# Shaping a minibinder against an Enterobacter tail fiber domain protein

The starting design is a 67-residue minibinder with two helices, and it has no reliably predicted way of sitting on its target, a tail fiber domain-containing protein from Enterobacter. All structures and binding outcomes here are computed estimates, not measurements.

Target sequence: MPFRKIAFAAVPLLLSTYTWADAGSLCCPFSDERLKENIKPLDRSLENILKLKGVSYTWKENKTADVGLIAQDVEKVYPELVKTKDDVKQVDYQKLVAPLIEAVREQQEQINALKADVAKCALKK

Starting design: RTRQRQQLRQQLERIQRLQQLLQLLQQMLSQTSSSSERRQILRAISRVSSQIRELIRTAREILKAMD

Here is the predicted structure of the unmutated complex.
Amino acid sequence: MPFRKIAFAAVPLLLSTYTWADAGSLCCPFSDERLKENIKPLDRSLENILKLKGVSYTWKENKTADVGLIAQDVEKVYPELVKTKDDVKQVDYQKLVAPLIEAVREQQEQINALKADVAKCALKK
Amino acid sequence: RTRQRQQLRQQLERIQRLQQLLQLLQQMLSQTSSSSERRQILRAISRVSSQIRELIRTAREILKAMD
């Protein structure tokens, strides 16, 4: 902090970008339990994630090819990940990581159950 | 019967490899900062997850037929 006075005086724009909280948020958003309330497990994440169809498309404005999700489809499943600005919808793709982590765990459980049932069938012989 | 057991084992091996790929794609998604790469990874995750679920479904049909 020895150059704190220089940062305050020289660059107002850099003041808004050099805070310790902002440096943390470039790679490491705040996620401490003490900052959260009403914590609940995600439910039916595998089912919900499978409703989101990855698509390829062409942007109308510049005819550029791309891949992604359709915001209206995401809104039906995860409305909290969709923002509407000037009647146009945006998807917060970064927040899909949490339901994907849970969906992978749920799918592994289904695989483990299948393995157990297969093992029982092999033992009957 | 023996063919069904071999088919089921092959399905399980494929399922396990695809699940490992899915876990890798999940790790890549959490580490990428590019919105273009993020969208590509999400599409791949969706395809692999759908493939795993379909393989599980057909494996259970084979298992029911053996019982």

Each step makes replacements in the binder and compares the result with the current lead, the best design so far.

## Step 1

Does alanine in place of both Arg43 and Ile56 make a better or worse predicted binder?

Prediction: Worse. Both replacements shorten side chains on the second helix, but neither design has a reliable pose, so contacts cannot explain the decline. The starting design remains the current lead.

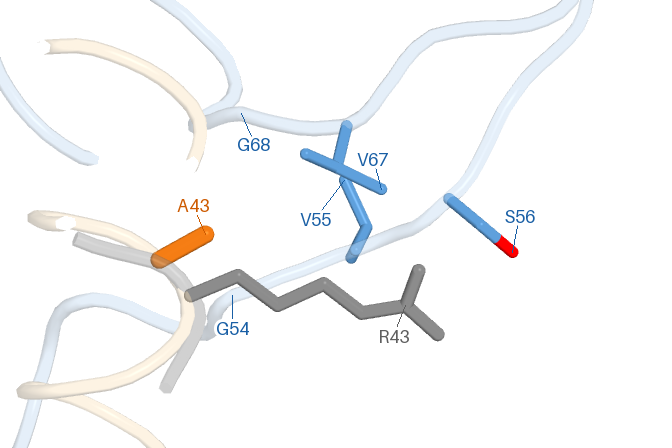
Alanine in place of Arg43 near target Gly54, Val55 and Val67, with the old side chain gray, the new one orange and target residues blue. Only one of the repeated predictions is pictured each time, with dashes for its possible hydrogen bonds; the text goes by what most predictions agree on, which may be fewer bonds.

## Step 2

Is valine in place of Leu42 a gain, a loss or neutral for modelled binding?

Prediction: A gain. A definite pose emerges, with this second-helix valine against the target's Leu69, Tyr93 and Leu96. The shorter hydrophobic side chain may let the helix settle into that patch. This becomes the current lead.

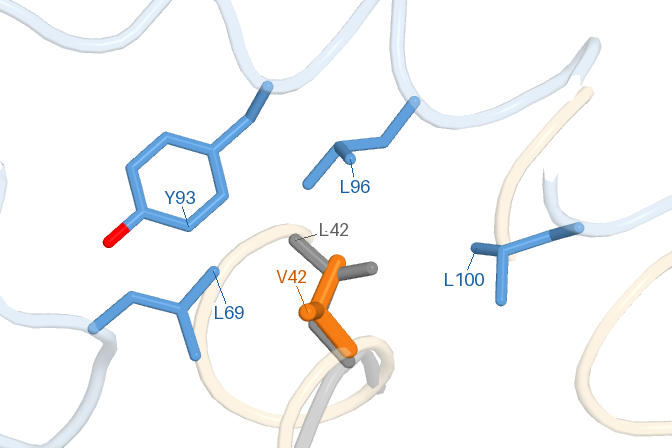
Valine in place of Leu42, with target Leu69, Tyr93 and Leu96.

## Step 3

With phenylalanine in place of Ile15, is binding expected to be stronger or weaker?

Prediction: Much weaker. Ile15, on the first helix, rests against the target's Ile111, and the variant has no dependable pose. The aromatic ring is probably too bulky here. The current lead stands.

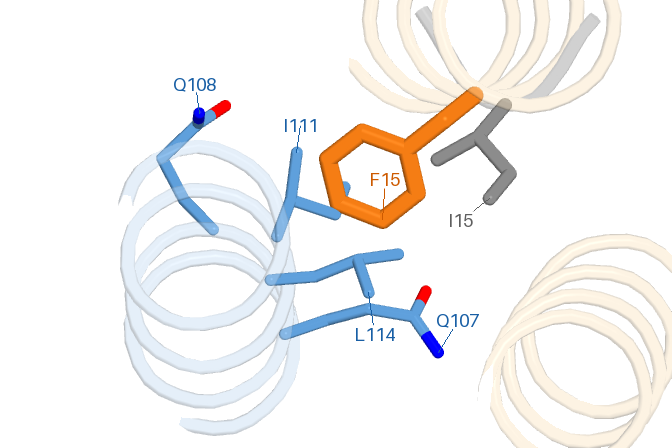
Phenylalanine in place of Ile15, overlaid on the earlier design's pose near target Ile111 and Leu114.

## Step 4

Do alanine in place of Leu29 and serine in place of Ile45 make a better or worse predicted binder?

Prediction: Worse. Leu29 on the first helix meets the target's Val97, and Ile45 on the second meets its Leu100. The pose becomes uncertain, plausibly because smaller side chains leave this hydrophobic surface uncovered. Both replacements are dropped.

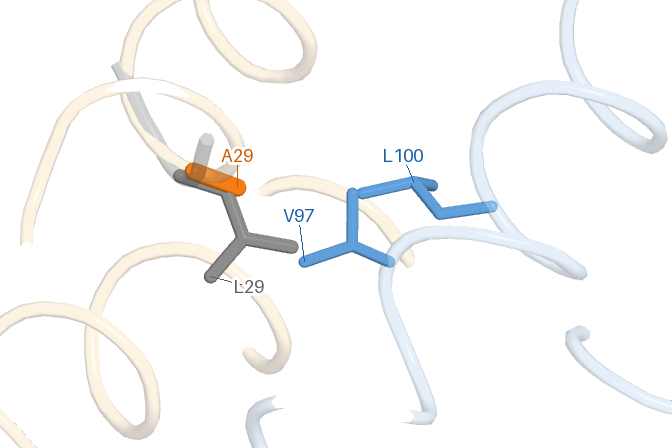
Alanine in place of Leu29, with target Val97 and Leu100.

## Step 5

Are valine in place of Leu22, alanine in place of Val42, tyrosine in place of Arg60 and glutamine in place of Met66 together a predicted gain, loss or neutral?

Prediction: A loss. The original residues contact, respectively, the target's Val104, the Tyr93 patch, Leu114 and Asp117, and Cys121. The variant has no clear pose. Reduced hydrophobic packing may be responsible, though no single replacement can be blamed. None is kept.

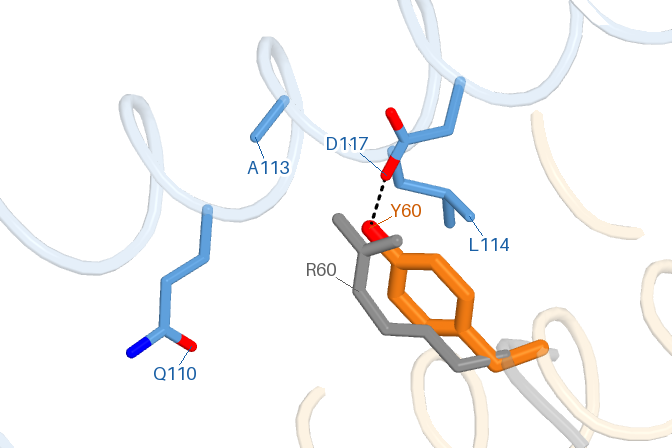
Tyrosine in place of Arg60, with target Leu114 and Asp117.

## Step 6

With glutamate in place of Gln16 and alanine in place of Arg53, is modelled binding stronger or weaker?

Prediction: Much stronger. On the first helix, Gln16 merely lies against the target's Lys115, whereas glutamate forms a salt bridge with it. On the second, alanine preserves contact with target Leu50, and nearby binder Ser49 gains a hydrogen bond to target Gln107. Charge pairing and reduced crowding could both contribute. This becomes the current lead.

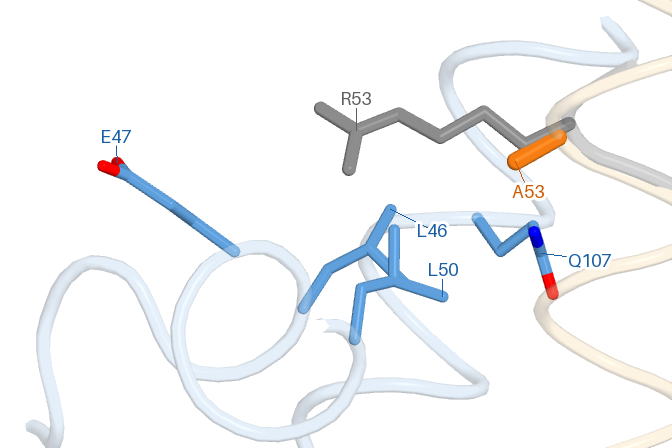
Alanine in place of Arg53, with target Leu46, Leu50 and Gln107.

## Step 7

Is the predicted binder better or worse with methionine in place of Leu22 and Gln26, alanine in place of Ser50 and leucine in place of Arg60?

Prediction: Worse. Met22 still meets the target's Val104, Met26 adds its Leu100, and position 50 still only grazes its Leu50. Leu60 gives up the salt bridge to target Asp117. That, or a poorer fit at position 22, may outweigh the added packing. The current lead stands.

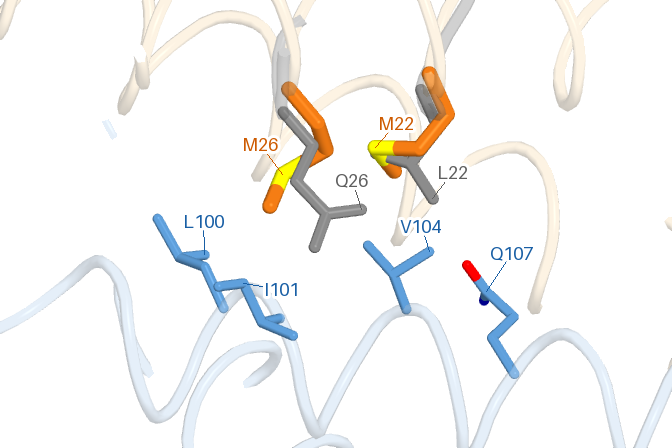
Methionine in place of Gln26 and Leu22, with target Leu100, Ile101 and Val104.

## Step 8

Are proline in place of Ala59 and phenylalanine in place of Leu63 a gain, a loss or neutral for predicted binding?

Prediction: A large loss. Late in the second helix, Ala59 touches the target's Leu114 and Leu63 its Asp117 and Cys121. The variant cannot be placed reliably. Proline probably disrupts the helix, although the larger ring could also interfere. Both are discarded.

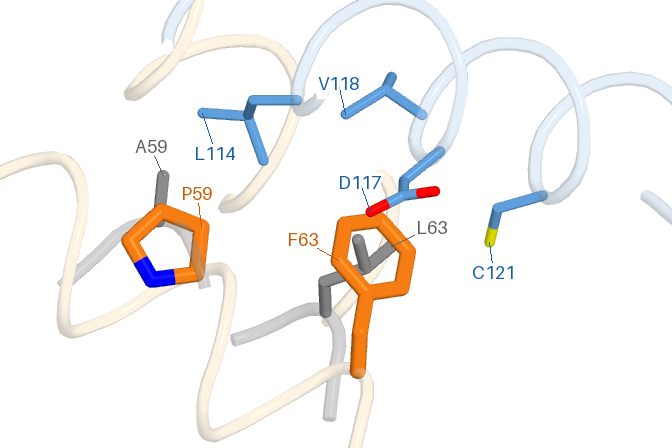
Phenylalanine in place of Leu63 and proline in place of Ala59, with target Leu114, Asp117 and Cys121.

## Step 9

With only tyrosine in place of Arg60, is binding expected to be stronger or weaker?

Prediction: Neither; it is about level. Tyrosine keeps contact with the target's Leu114 and trades the Asp117 salt bridge for hydrogen bonds to Asp117 and the Leu114 backbone. These apparently compensate, suggesting that the loss in step 5 involves the other replacements. Arg60 stays.

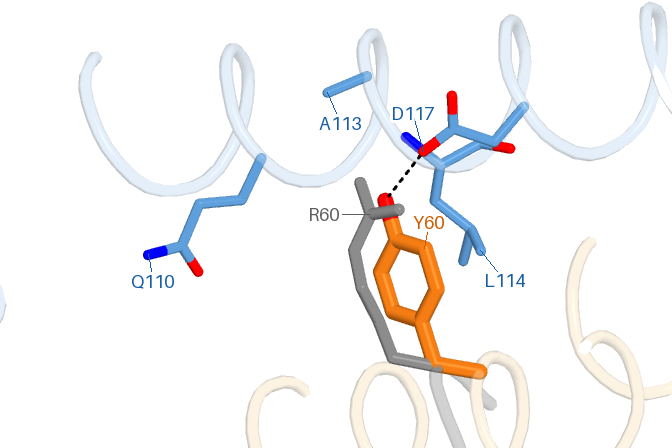
Tyrosine in place of Arg60, with target Gln110, Leu114 and Asp117.

## Step 10

Do phenylalanine in place of Ile15 and tyrosine in place of Gln26 make a better or worse predicted binder?

Prediction: Far worse. The original first-helix residues meet the target's Ile111, Ile101 and Val104, and the variant has no settled pose. Phe15 alone has a similar effect in step 3, so this says little about Tyr26. Neither is kept.

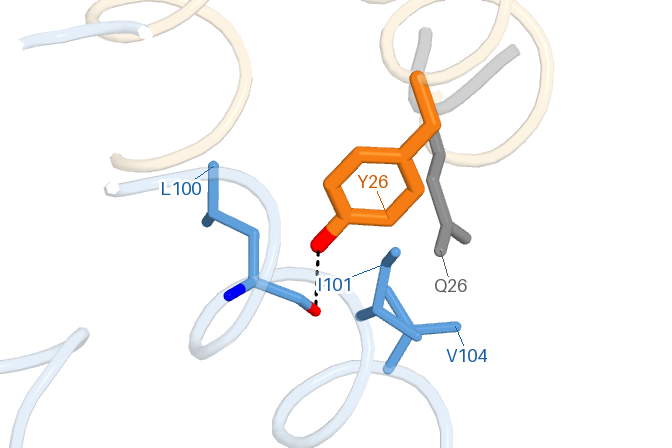
Tyrosine in place of Gln26, with target Leu100, Ile101 and Val104.

## Step 11

Are leucine in place of Ile45 and tyrosine in place of Ser49 a predicted gain, loss or neutral?

Prediction: Neutral. Leu45 preserves contact with the target's Leu100. Tyr49 gives up serine's side-chain hydrogen bond to target Gln107, but reaches the target's Leu46, Ile49 and Ala103 and hydrogen-bonds to the backbone of its Leu100 and Val104. The broader contact brings no evident benefit, and the current lead stands.

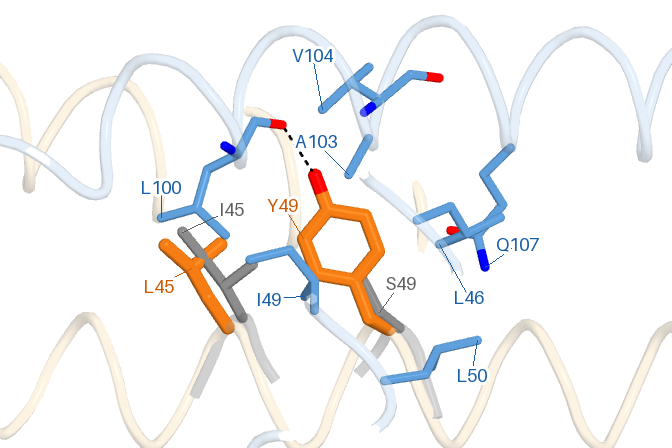
Tyrosine in place of Ser49 and leucine in place of Ile45, with target Leu46, Ile49, Leu100 and Gln107.

## Step 12

With methionine in place of Arg1, is modelled binding stronger or weaker?

Prediction: Neither; it is on par. Arginine at this loose end has no consistent partner, and methionine only brushes the target's Lys125. The position seems too peripheral to matter much. Arg1 stays.

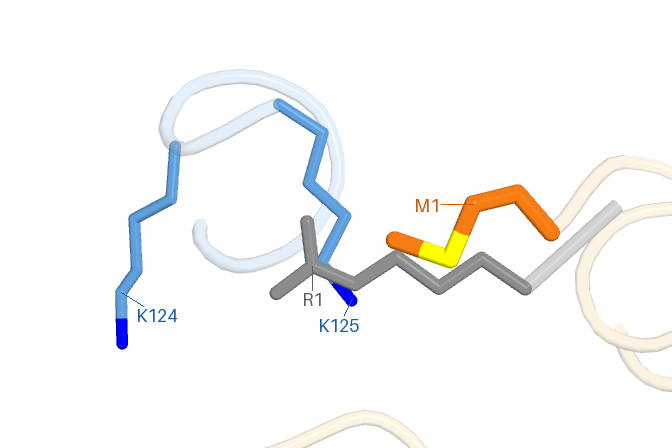
Methionine in place of Arg1, with target Lys124 and Lys125.

## Step 13

Do methionine in place of Arg5 and isoleucine in place of Leu12 make a better or worse predicted binder?

Prediction: Neither; it stays comparable. Early in the first helix, Arg5 skims the target's Cys121 and Lys125, while methionine rests on its Ala122. Position 12 keeps target Val118 and exchanges Leu114 for Lys115. These look like even trades, and neither is adopted here.

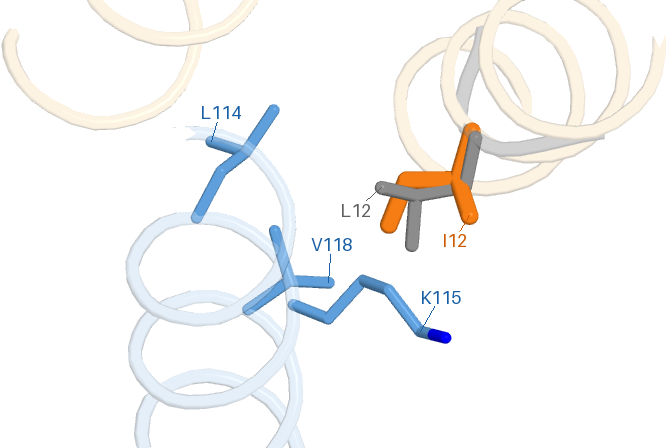
Isoleucine in place of Leu12, with target Leu114, Lys115 and Val118.

## Step 14

Are lysine in place of Arg39 and arginine in place of Ala53 a gain, a loss or neutral for modelled binding?

Prediction: A loss. Lys39, early in the second helix, retains the salt bridge to the target's Asp66 and contact with its Tyr93. Arg53 still touches target Leu50, but binder Ser49 loses its side-chain bond to target Gln107. That bond also disappears harmlessly in step 12, so crowding by arginine may be the better explanation. The current lead stands.

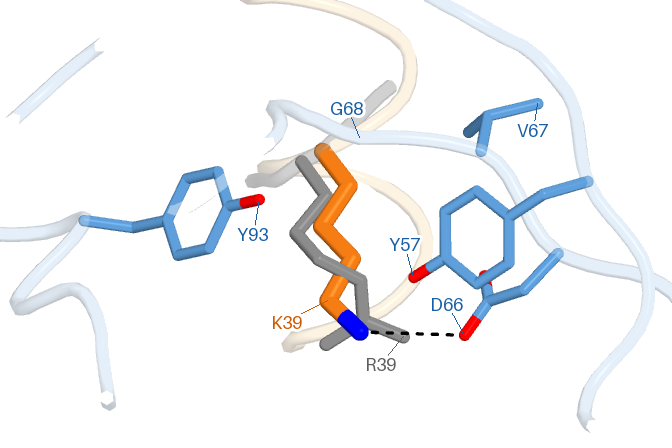
Lysine in place of Arg39, with target Asp66, Val67 and Tyr93.

## Step 15

With isoleucine in place of Leu22, is binding expected to be stronger or weaker?

Prediction: Weaker. Both side chains meet the target's Val104, so the contacts do not explain the difference. Variants carrying valine or methionine here also fare worse, alongside other replacements, which suggests a preference for leucine's shape. Leu22 stays.

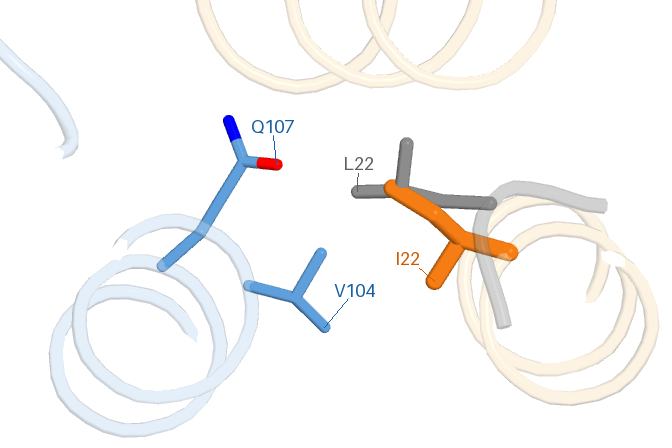
Isoleucine in place of Leu22, with target Val104 and Gln107.

## Step 16

Do isoleucine in place of Leu8 and methionine in place of Leu29 make a better or worse predicted binder?

Prediction: Neither; it stays comparable. Ile8 keeps contact with the target's Val118, while Met29 keeps its Val97 and adds its Tyr93. These first-helix sites seem to accept hydrophobic side chains of similar size. The current lead is unchanged.

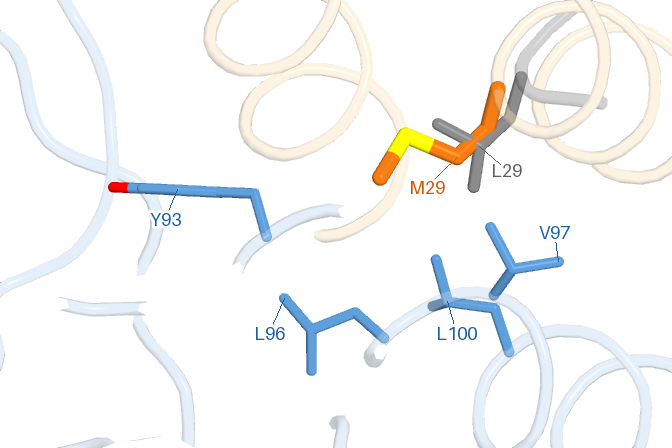
Methionine in place of Leu29, with target Tyr93 and Val97.

## Step 17

Are isoleucine in place of Leu12 and valine in place of Arg43 a predicted gain, loss or neutral?

Prediction: A gain. Ile12 shifts from the target's Val118 to its Lys115. Val43 gives up arginine's hydrogen bond to the target's Val55 backbone and lies against its Gly54, Val67 and Gly68, while binder Arg39 gains a bond to the Val67 backbone. Compact valine may suit this glycine-rich surface. It is the likelier contributor, since Ile12 appears in a neutral pair in step 13. This becomes the current lead.

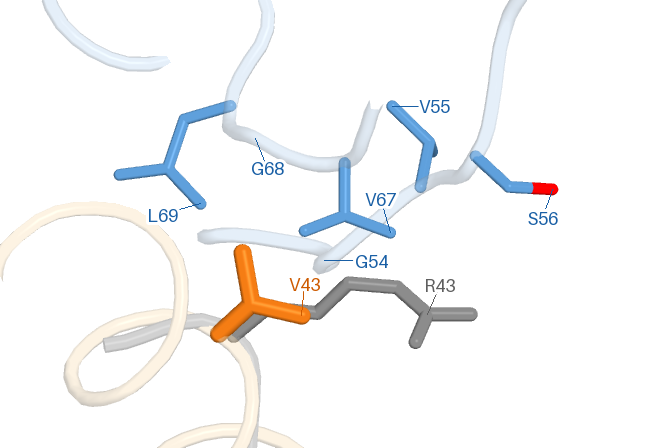
Valine in place of Arg43, with target Gly54, Val67 and Gly68.

## Step 18

Is modelled binding stronger or weaker with leucine in place of Gln26, glutamine in place of Arg38, isoleucine in place of Ser46 and aspartate in place of Arg47?

Prediction: Stronger. Leu26 adds the target's Leu100 to existing contacts with its Ile101 and Val104. Ile46 packs against target Leu52, whose backbone serine had hydrogen-bonded. Gln38 draws back from target Tyr93 and Gln94, and Asp47 loses arginine's faint contacts around target Val55. Better hydrophobic coverage is a plausible cause, though the effects cannot be separated. This becomes the current lead.

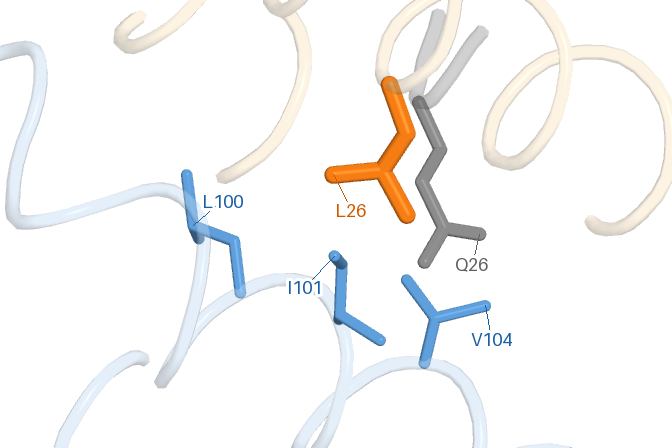
Leucine in place of Gln26, with target Leu100, Ile101 and Val104.

## Step 19

Do lysine in place of Arg39 and alanine in place of Ile52 make a better or worse predicted binder?

Prediction: Neither; it stays comparable. Lysine preserves the salt bridge to the target's Asp66, which points toward Arg53 as the trouble in step 14. Ala52, midway along the second helix, loses target Ile111 and scarcely reaches Gln107, with no apparent net cost. Neither is kept.

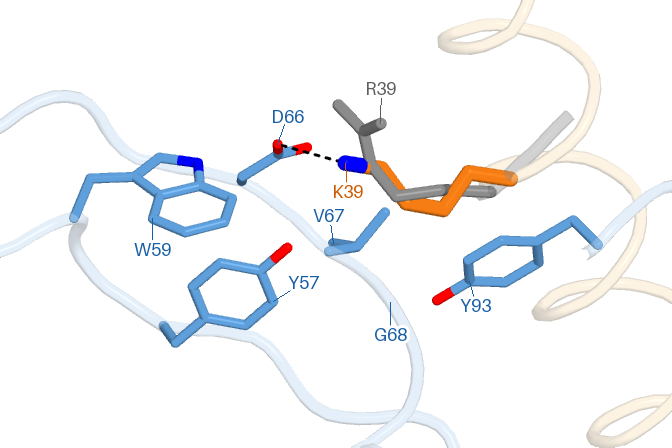
Lysine in place of Arg39, with target Asp66, Val67, Gly68 and Tyr93.

## What the target wants

The best design comes from step 18 and carries the replacements from steps 2, 6, 17 and 18. It is predicted to bind far better than the start, with a well-defined interface.

Final design: RTRQRQQLRQQIERIERLQQLLQLLLQMLSQTSSSSEQRQIVVAIIDVSSQIAELIRTAREILKAMD

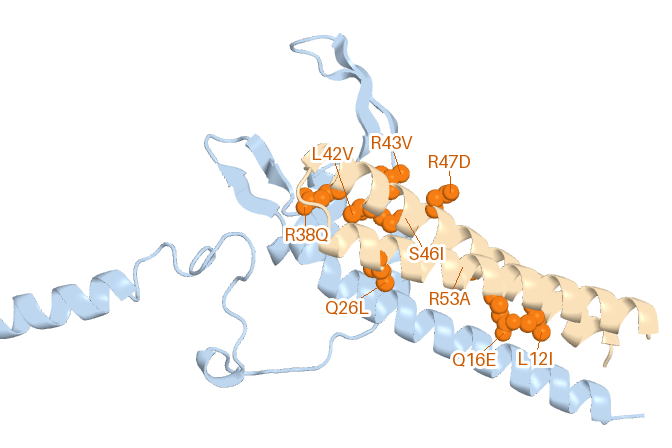
The final complex, with the target pale blue, the binder pale orange and side chains that differ from the start as orange spheres.

The predictions favor aliphatic side chains along the target helix running from Tyr93 to Cys121. The binder's first helix supplies Leu8, Ile12, Ile15, Leu22, Leu26 and Leu29, and its second supplies Ile45, Ile56, Ala59, Leu63 and Met66. Positions 15 and 22 appear particular about shape, while 8, 12, 29 and 45 tolerate similar hydrophobic residues. Near the target's Leu52, Gly54, Gly68 and Leu69, the favored designs use binder Val42, Val43 and Ile46, with Val42 the one replacement shown to help on its own.

The favored polar partners are glutamate at binder position 16 for target Lys115, arginine or lysine at 39 for target Asp66, and arginine or tyrosine at 60 for target Asp117. Alanine appears preferable to arginine at binder position 53.

The predictions argue against phenylalanine at binder position 15 and isoleucine at 22. With less certainty, because these come in combinations, they also discourage proline within the second helix and shrinking the hydrophobic side chains at 29 and 45 or going below valine's size at 42.